How does an antibody grip a surface that is both greasy and highly charged? On this face of UPF0235 protein ENG12_04990, from an Altiarchaeales archaeon, glutamates and arginines sit among hydrophobic side chains, and covering a charge costs it the water that stabilizes it. All structures and binding changes here come from a computational model, not from measurement.

Target: MKVLKCIRSRKDGVVIDILVTPDSKREGFRYDEGSGRLRVWVSEPASKGKANKAILKKFSKIFGNCEIISGKSSRRKTILIKGACIEEVVRIFRRLE

Starting antibody Fv: VH: QVQLVQSGAEVKKPGSSVKVSCKASGGTFSNSLTSWVRQAPGQGLEWMGWISSSDGKTNYAQKFQGRVIITADESSNTAYMELNSLKSEDTAVYYCAKQPVYELSDGSYAYDETREIWGQGTMVTVSS VL: DIVLTQTPLSLPVSLGDQASISCRSSQSLEDFFGKRLLHWYLQKPGQSPKLLIYKVSDRASGVPDRFSGSGSGTDFTLKISRVEAEDLGVYFCSQIGYKLRLTFGAGTKLELK

Here is the predicted structure of the unmutated complex.
């Protein structure tokens, strides 16, 4: 059984705490047990909101309506998946190793 | 320990509706998706949709959109699948299945595919 | 939506044989978030389906090690190293797509010659 501490339920959807590594040669993600955050690698630079746009694009492709609600200027961000139920988000993230 | 018990077999006429129940007994789930899957005689499995226990959100397979209604009653631990405008090709065994998501005391979530539970199936026969 | 194509649809065997069942998806089951959830179910006569293999290769609780799953991309395989009588039934692959929309293969009937 995998424990996911980065995911929380809210009235308006589900929130995910992430830790972003921009400017990466390889894109991907991994649950980081030390921080309790989903580590996310993107190839885009941090500057001018490029990494934020890339993250939202990748999450929205899977979940639809997503928004960064905290940490827009930080590597530590919180993503809101609007209208999602907790079961759908936790099950999708069972793909994490 | 936890079991899903479905309502009994039904014989229906074309054009009518059927509502199959699926009750969890022997324990409770704090959060789960209840999926409905059917199987026509001699055929494969066909996903119809699911409902979330946490907020009642549904997702329906395109084939059944507009004909299927999946609901749940949290107080009785029972989910329902209603299929309208029945045709002979709707003759099938209808299964419910649950995969629970556990909320732990520290507010984290756990998921274990091996805890998936299926109901015994409900035969629905649509005869002309 | 993703289509899962199983081959063969019927697999006659003798007890003790090795069996191999293929599941091919119409699109790659890999994306930014990794591999999609590809599962295998066994349905014995008169029973509901039971999870056999999850996440491509992980055995469900109580599943003997003669069952193995493998694959990536579009091609997935379930192998039974030595078929026993209790292994007879219909095998289904399934995948969980975006928004948890499920797809099943048509099934492979493992039966005695």
């Amino acid at each position: 059984m995998k424990v996911l501490k980065c995911i929380r339920s809210r009235k308006d959807g589900v929130v995910i705490d992430i830790l972003v590594t921009p400017d990466s040669k390889r894109e991907g993600f991994r649950y980081d047990e030390g921080s309790g955050r989903l580590r996310v690698w993107v190839s885009e630079p941090a500057s001018k909101g490029k990494a934020n746009k890339a993250i939202l694009k990748k999450f929205s492709k899977i979940f639809g309506n997503c928004e960064i609600i905290s940490g827009k200027s930080s590597r530590r961000k919180t993503i809101l998946i609007k209208g999602a139920c907790i079961e759908e988000v936790v099950r999708i993230f069972r793909r994490l190793e | 320990q936890v079991q899903l018990v479905q309502s009994g077999a039904e014989v229906k006429k074309p054009g009518s509706s059927v509502k199959v129940s699926c009750k969890a007994s022997g324990g409770t789930f704090s959060n789960s998706l209840t999926s409905w899957v059917r199987q026509a005689p001699g055929q494969g499995l066909e996903w119809m949709g699911w409902i979330s226990s946490s907020d009642g959100k549904t997702n329906y397979a395109q084939k059944f959109q507009g004909r299927v209604i999946i609901t749940a009653d949290e107080s009785s631990n029972t989910a329902y699948m209603e299929l309208n405008s029945l045709k002979s090709e709707d003759t099938a065994v209808y299964y419910c299945a649950k995969q629970p998501v556990y909320e732990l005391s520290d507010g984290s979530y756990a998921y274990d595919e091996t805890r998936e539970i299926w109901g015994q199936g409900t035969m629905v026969t649509v005869s002309s | 939506d993703i289509v899962l194509t199983q081959t063969p649809l019927s697999l006659p065997v003798s007890l003790g044989d090795q069996a191999s069942i293929s599941c091919r998806s119409s699109q790659s089951l890999e994306d930014f978030f990794g591999k999609r959830l590809l599962h295998w179910y066994l349905q014995k006569p008169g029973q509901s389906p039971k999870l056999l293999i999850y996440k491509v290769s992980d055995r469900a609780s109580g599943v003997p090690d003669r069952f193995s799953g493998s694959g990536s991309g579009t091609d997935f395989t379930l192998k039974i190293s030595r078929v026993e009588a209790e292994d007879l039934g219909v095998y289904f692959c399934s995948q969980i797509g975006y928004k948890l929309r499920l797809t099943f293969g048509a099934g492979t009937k493992l039966e005695l010659k």

Numbering is sequential along each chain. Antibody residues are marked VH or VL, and all others are the target's. Each variant is compared with the reference, the best design so far.

What happens with VH Q99N, in CDR-H3?

Prediction: The modelled interaction gets much weaker. VH Gln99 packs against Arg91 and hydrogen-bonds to it. Asparagine keeps the amide but may be too short to reach, though the variant has no reliable pose to show this.

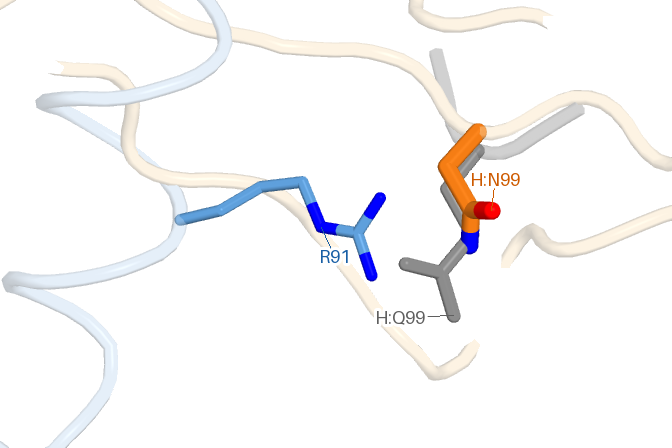
VH Q99N overlaid on the earlier pose near Arg91, with the old side chain gray, the new one orange and target residues blue. Each close-up shows one of several predicted models, with close polar atoms joined by dashes; the text goes by what most predictions agree on, which may be fewer bonds.

How does VL L100H fare in CDR-L3?

Prediction: It is expected to be a far weaker binder. VL Leu100 rests against Glu88 and Ile92. The model cannot place the variant with confidence, perhaps because a rigid, polar ring fits poorly against this helix.

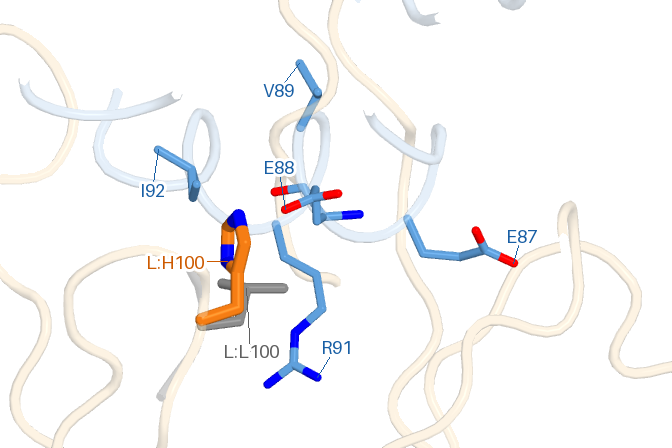
VL L100H overlaid on the earlier pose near Glu88, Arg91 and Ile92.

What about VH D112F, in CDR-H3?

Prediction: This edit is predicted to diminish binding sharply, leaving no dependable pose. VH Asp112 only grazes Met1, so its contacts do not explain the loss.

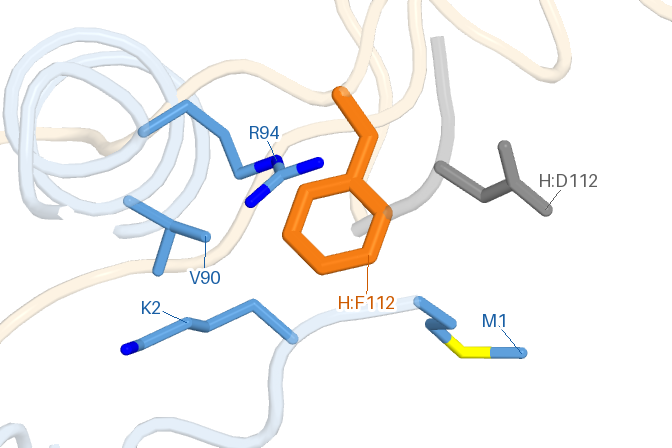
VH D112F overlaid on the earlier pose near Met1, Lys2 and Arg94.

Suppose we combine VH K57Y/V101E/A110L with VL R36D?

Prediction: The variant is far less likely to bind, by the model, and its placement is uncertain. VH Val101 packs on Glu87 and Val90, so a glutamate there could meet repulsion. But VH Ala110 also touches Met1, while VH Lys57 and VL Arg36 skim the target, and no single edit can be blamed.

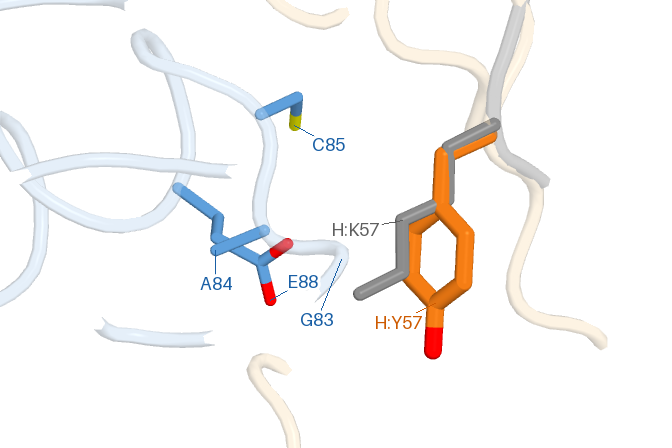
VH K57Y overlaid on the earlier pose near Gly83, Cys85 and Glu88.

And VH S52L/Y102F with VL D31N/G34F?

Prediction: The modelled interaction gets much weaker, with no trustworthy pose. Of the edited residues, only VH Ser52 has steady contacts, touching Cys85 and hydrogen-bonding to Glu87. Leucine lacks that hydroxyl, which is one possible cause.

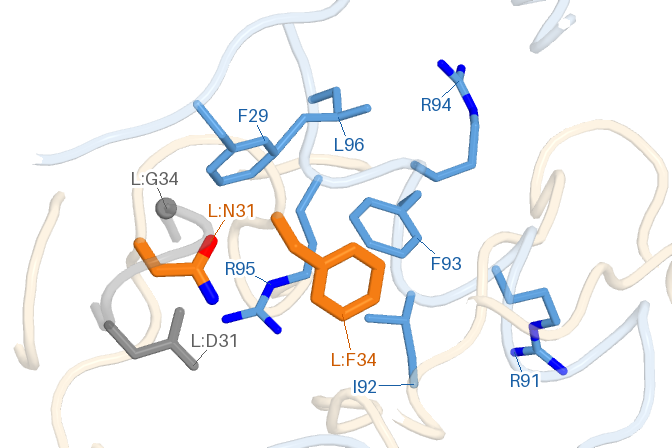
VL D31N/G34F overlaid on the earlier pose near Phe29, Ile92 and Arg95.

What does VL L102E do in CDR-L3?

Prediction: It is predicted to boost binding, and becomes the reference. Neither side chain holds a steady target contact, so the cause is unclear. Elsewhere, VH Gln99 gains packing on Arg94 and VH Tyr111 on Lys2, while VL Leu100 leaves Ile92.

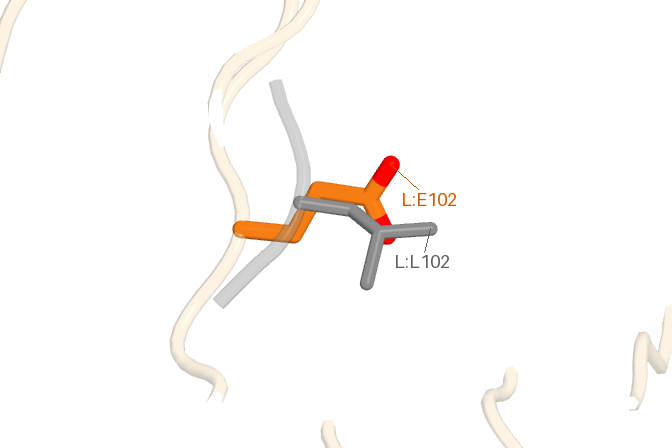
VL L102E, with no target residue close enough to be drawn.

How about VL Y98F, in the same loop?

Prediction: We expect a weaker binder. Without its hydroxyl, the ring trades contact with Gly64 for Lys61 while staying on Ile62, and the salt bridge from VH Glu113 to Lys2 disappears. The hydroxyl may help position the ring.

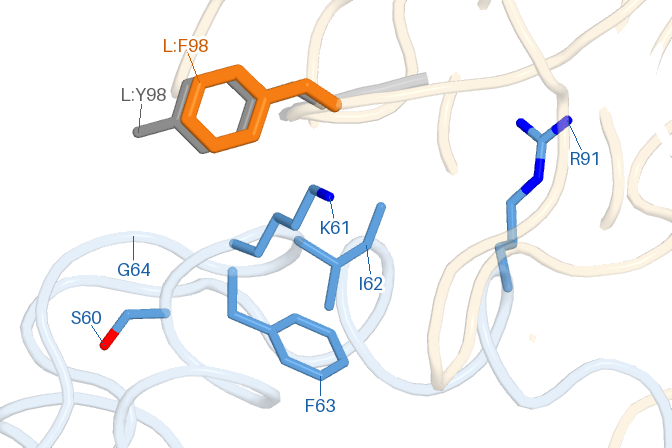
VL Y98F beside Lys61, Ile62 and Gly64.

Where does VL L100A take us?

Prediction: The modelled interaction gets stronger, and this is the new reference. Alanine keeps leucine's packing on Glu88 and Arg91 and adds a backbone hydrogen bond to Arg91. VL Glu102 now forms a salt bridge with that arginine, as does VL Arg36 with Glu97. The smaller side chain probably lets the loop settle closer.

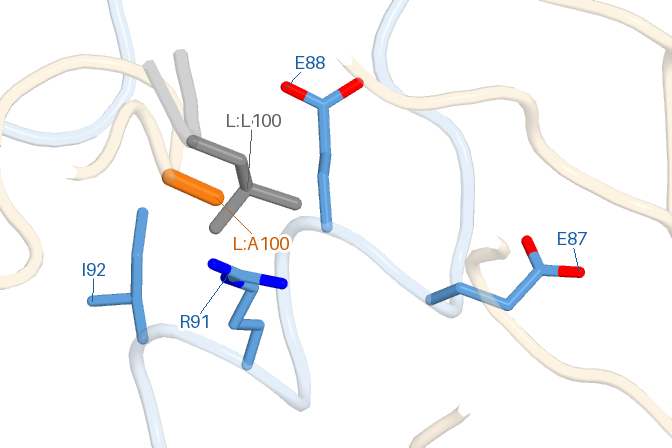
VL L100A beside Glu88, Arg91 and Ile92.

What follows from VH S54N/V101F/G107Y/D112F?

Prediction: Binding is predicted to diminish greatly, and no clear pose emerges. In the reference, VH Ser54 hydrogen-bonds to Glu87, VH Val101 touches Val90, VH Gly107 brushes Ile7, and the VH Asp112 backbone bonds to Arg94. Every replacement is larger, so crowding is plausible, although VH D112F already fared badly alone.

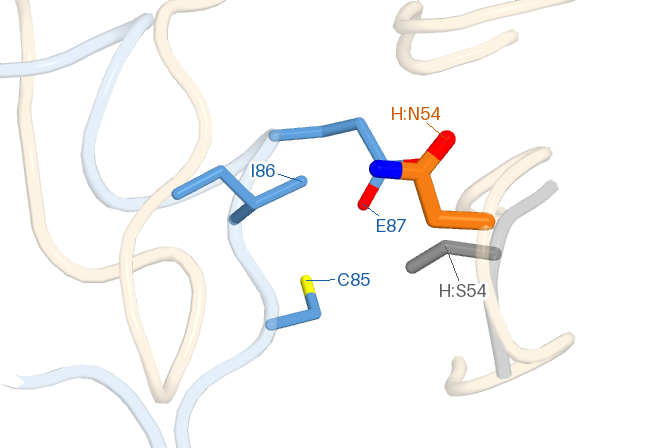
VH S54N overlaid on the earlier pose near Cys85, Ile86 and Glu87.

What would VL G34Q do in CDR-L1?

Prediction: Modelled binding stays about level, and the reference stands. A faint contact with Arg95 becomes a faint one with Ile62. Gains and losses nearby appear to cancel.

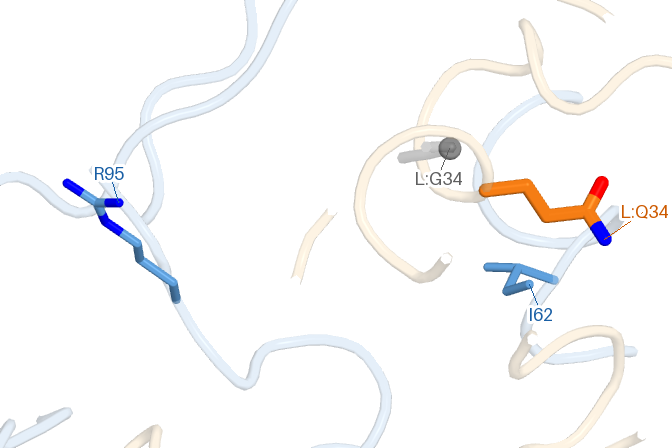
VL G34Q beside Ile62 and Arg95.

And VH A110R, in CDR-H3?

Prediction: This variant is less likely to bind, by the model. Alanine packs on Met1, whereas arginine merely brushes Val3, and neighbouring VH Tyr111 loses its backbone pairing with Lys2. A long cationic side chain may sit badly beside this lysine-bearing strand.

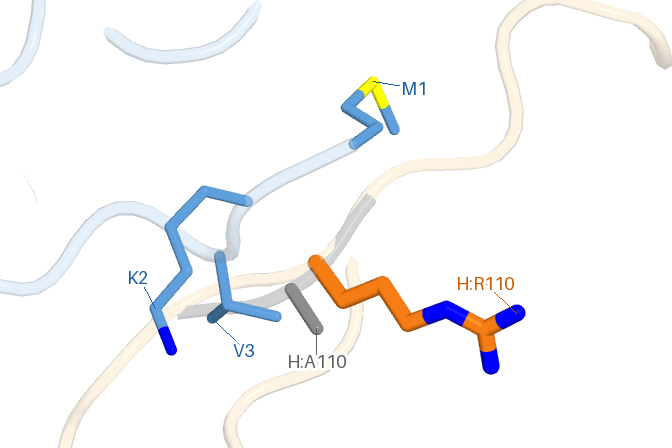
VH A110R beside Met1, Lys2 and Val3.

What do we get from VH L33H/W50N/Y109K with VL G34Y?

Prediction: A much weaker binder is expected, in a different pose. VH His33 hydrogen-bonds to Glu88 but loses leucine's packing, and VH Asn50 gives up tryptophan's hold on Cys85 and Glu88. The VH Lys109 backbone bonds to Arg94 instead of Leu4, while VL Tyr34 lands on Ile62 and Ile92. These new contacts apparently cannot replace the old ones.

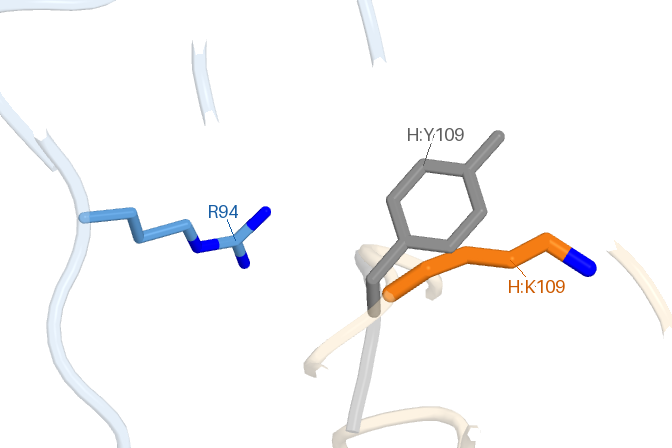
VH Y109K near Arg94, with the old binder overlaid on the new pose.

How does VH L33P fare in CDR-H1?

Prediction: The modelled interaction gets far weaker. Leucine spans Glu87, Glu88 and Arg91, but proline reaches only Glu87, and the salt bridge from VH Lys57 to Glu88 is lost. Leucine probably serves by covering the hydrocarbon stems of these charged residues.

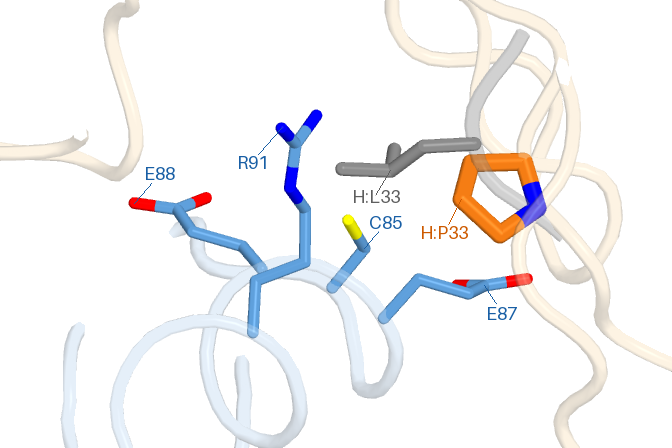
VH L33P beside Glu87, Glu88 and Arg91.

What if VH L33V/S54E joins VL F33W/K55S?

Prediction: Together they are predicted to diminish binding severely, with no convincing pose. VH Glu54 would put an acid where serine bonds to Glu87, and VL Trp33 would enlarge a ring nestled among Phe29, Phe59, Ile62 and Phe63. Shortening VH Leu33, or VL Lys55 beside Arg95, could also contribute.

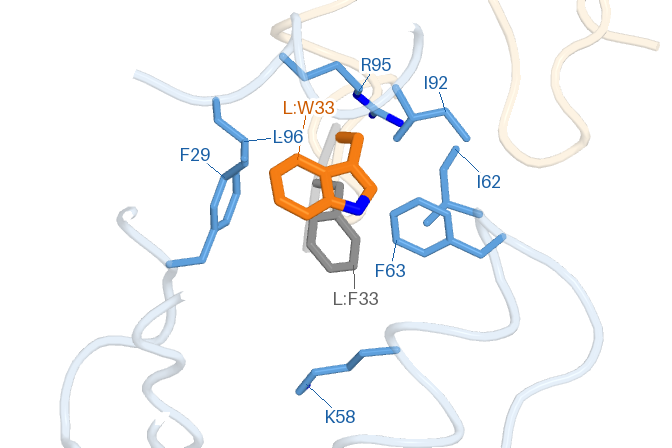
VL F33W overlaid on the earlier pose near Phe29, Ile62 and Phe63.

What about VH D55S, in CDR-H2?

Prediction: The variant is about as likely to bind, by the model, so the reference stays. Both residues hardly meet Cys85, suggesting that this charge matters little.

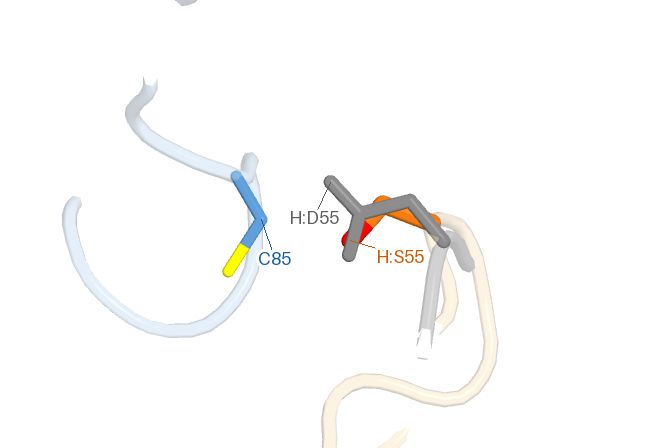
VH D55S beside Cys85.

How does VH N31S/S53Y/S108G do with VL A100I?

Prediction: It is expected to be a weaker binder. VH Tyr53 loses serine's hydrogen bonding to Glu87, and VL Ile100 loses the backbone bond to Arg91. VH Ser31 and VH Gly108 retain only faint contact with Glu87 and Lys5, respectively. VH Asp106 gains a salt bridge to Lys5, seemingly too little to compensate.

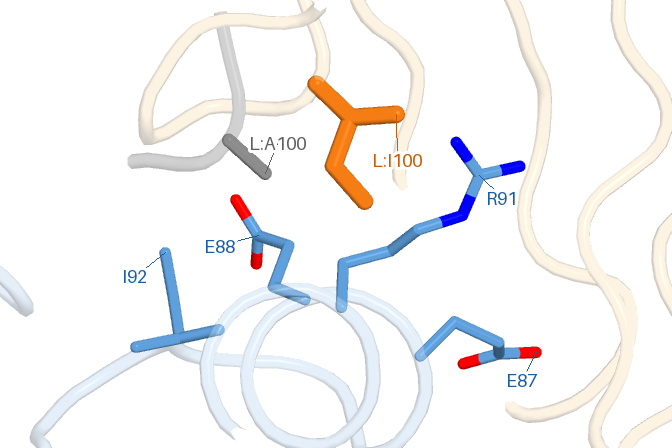
VL A100I beside Glu88, Arg91 and Ile92.

What comes of VH D55I/Q99E with VL R36T/I96V?

Prediction: The modelled interaction gets stronger, making this the reference. VH Glu99 has glutamine's reach and forms salt bridges with Arg91 and Arg94, while VH Ile55 packs on Cys85. VL Val96 stays on Arg91, and VL Thr36 gives up arginine's contacts with Arg95 and Glu97. Charge pairing is a plausible cause, but no variant isolates it.

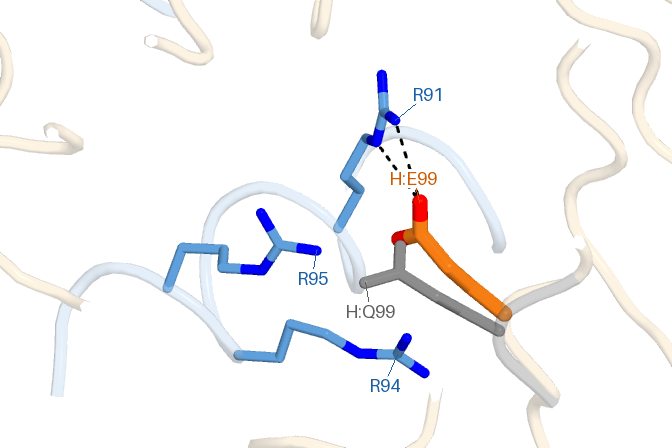
VH Q99E beside Arg91, Arg94 and Arg95.

That variant is the overall best, carrying VH D55I/Q99E and VL R36T/I96V/L100A/L102E. It is expected to be a far stronger binder than the start, and its interface is modelled with confidence.

Final design: VH: QVQLVQSGAEVKKPGSSVKVSCKASGGTFSNSLTSWVRQAPGQGLEWMGWISSSIGKTNYAQKFQGRVIITADESSNTAYMELNSLKSEDTAVYYCAKEPVYELSDGSYAYDETREIWGQGTMVTVSS VL: DIVLTQTPLSLPVSLGDQASISCRSSQSLEDFFGKTLLHWYLQKPGQSPKLLIYKVSDRASGVPDRFSGSGSGTDFTLKISRVEAEDLGVYFCSQVGYKARETFGAGTKLELK

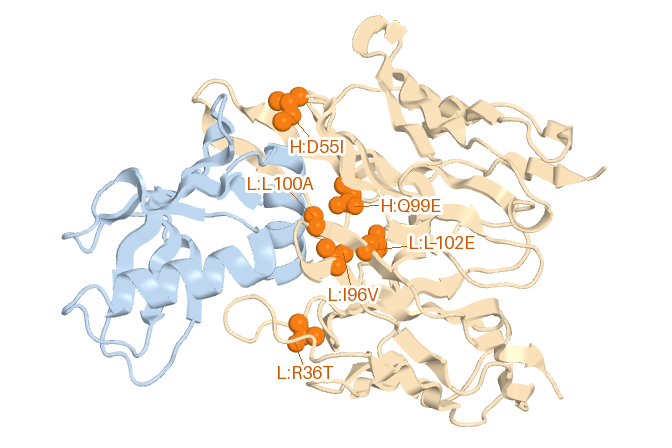
The final complex, with the target pale blue, the binder pale orange and side chains that differ from the start as orange spheres.

So what does this target want? The predictions favor answering the charges along its helix. Arg91 and Arg94 take acidic partners, with VH Glu99 reaching both and VL Glu102 joining at Arg91. Glu87 takes the small hydroxyls and backbone of VH Ser53 and Ser54, and Glu88 pairs with VH Lys57. VH Leu33 and Trp50 supply hydrophobic cover, while a small alanine at VL 100 leaves room for backbone bonding.

On the flanks, the predictions favor VH Tyr109 and Tyr111 pairing with the strand backbone at Leu4 and Lys2, the rings of VL Phe32 and Phe33 against Phe29 and Phe59, and tyrosine at VL 98 beside Ile62. They argue against a shorter amide at VH 99, proline at VH 33, arginine at VH 110, phenylalanine at VH 112 and histidine at VL 100, and, less certainly, against enlarging the serines around Glu87.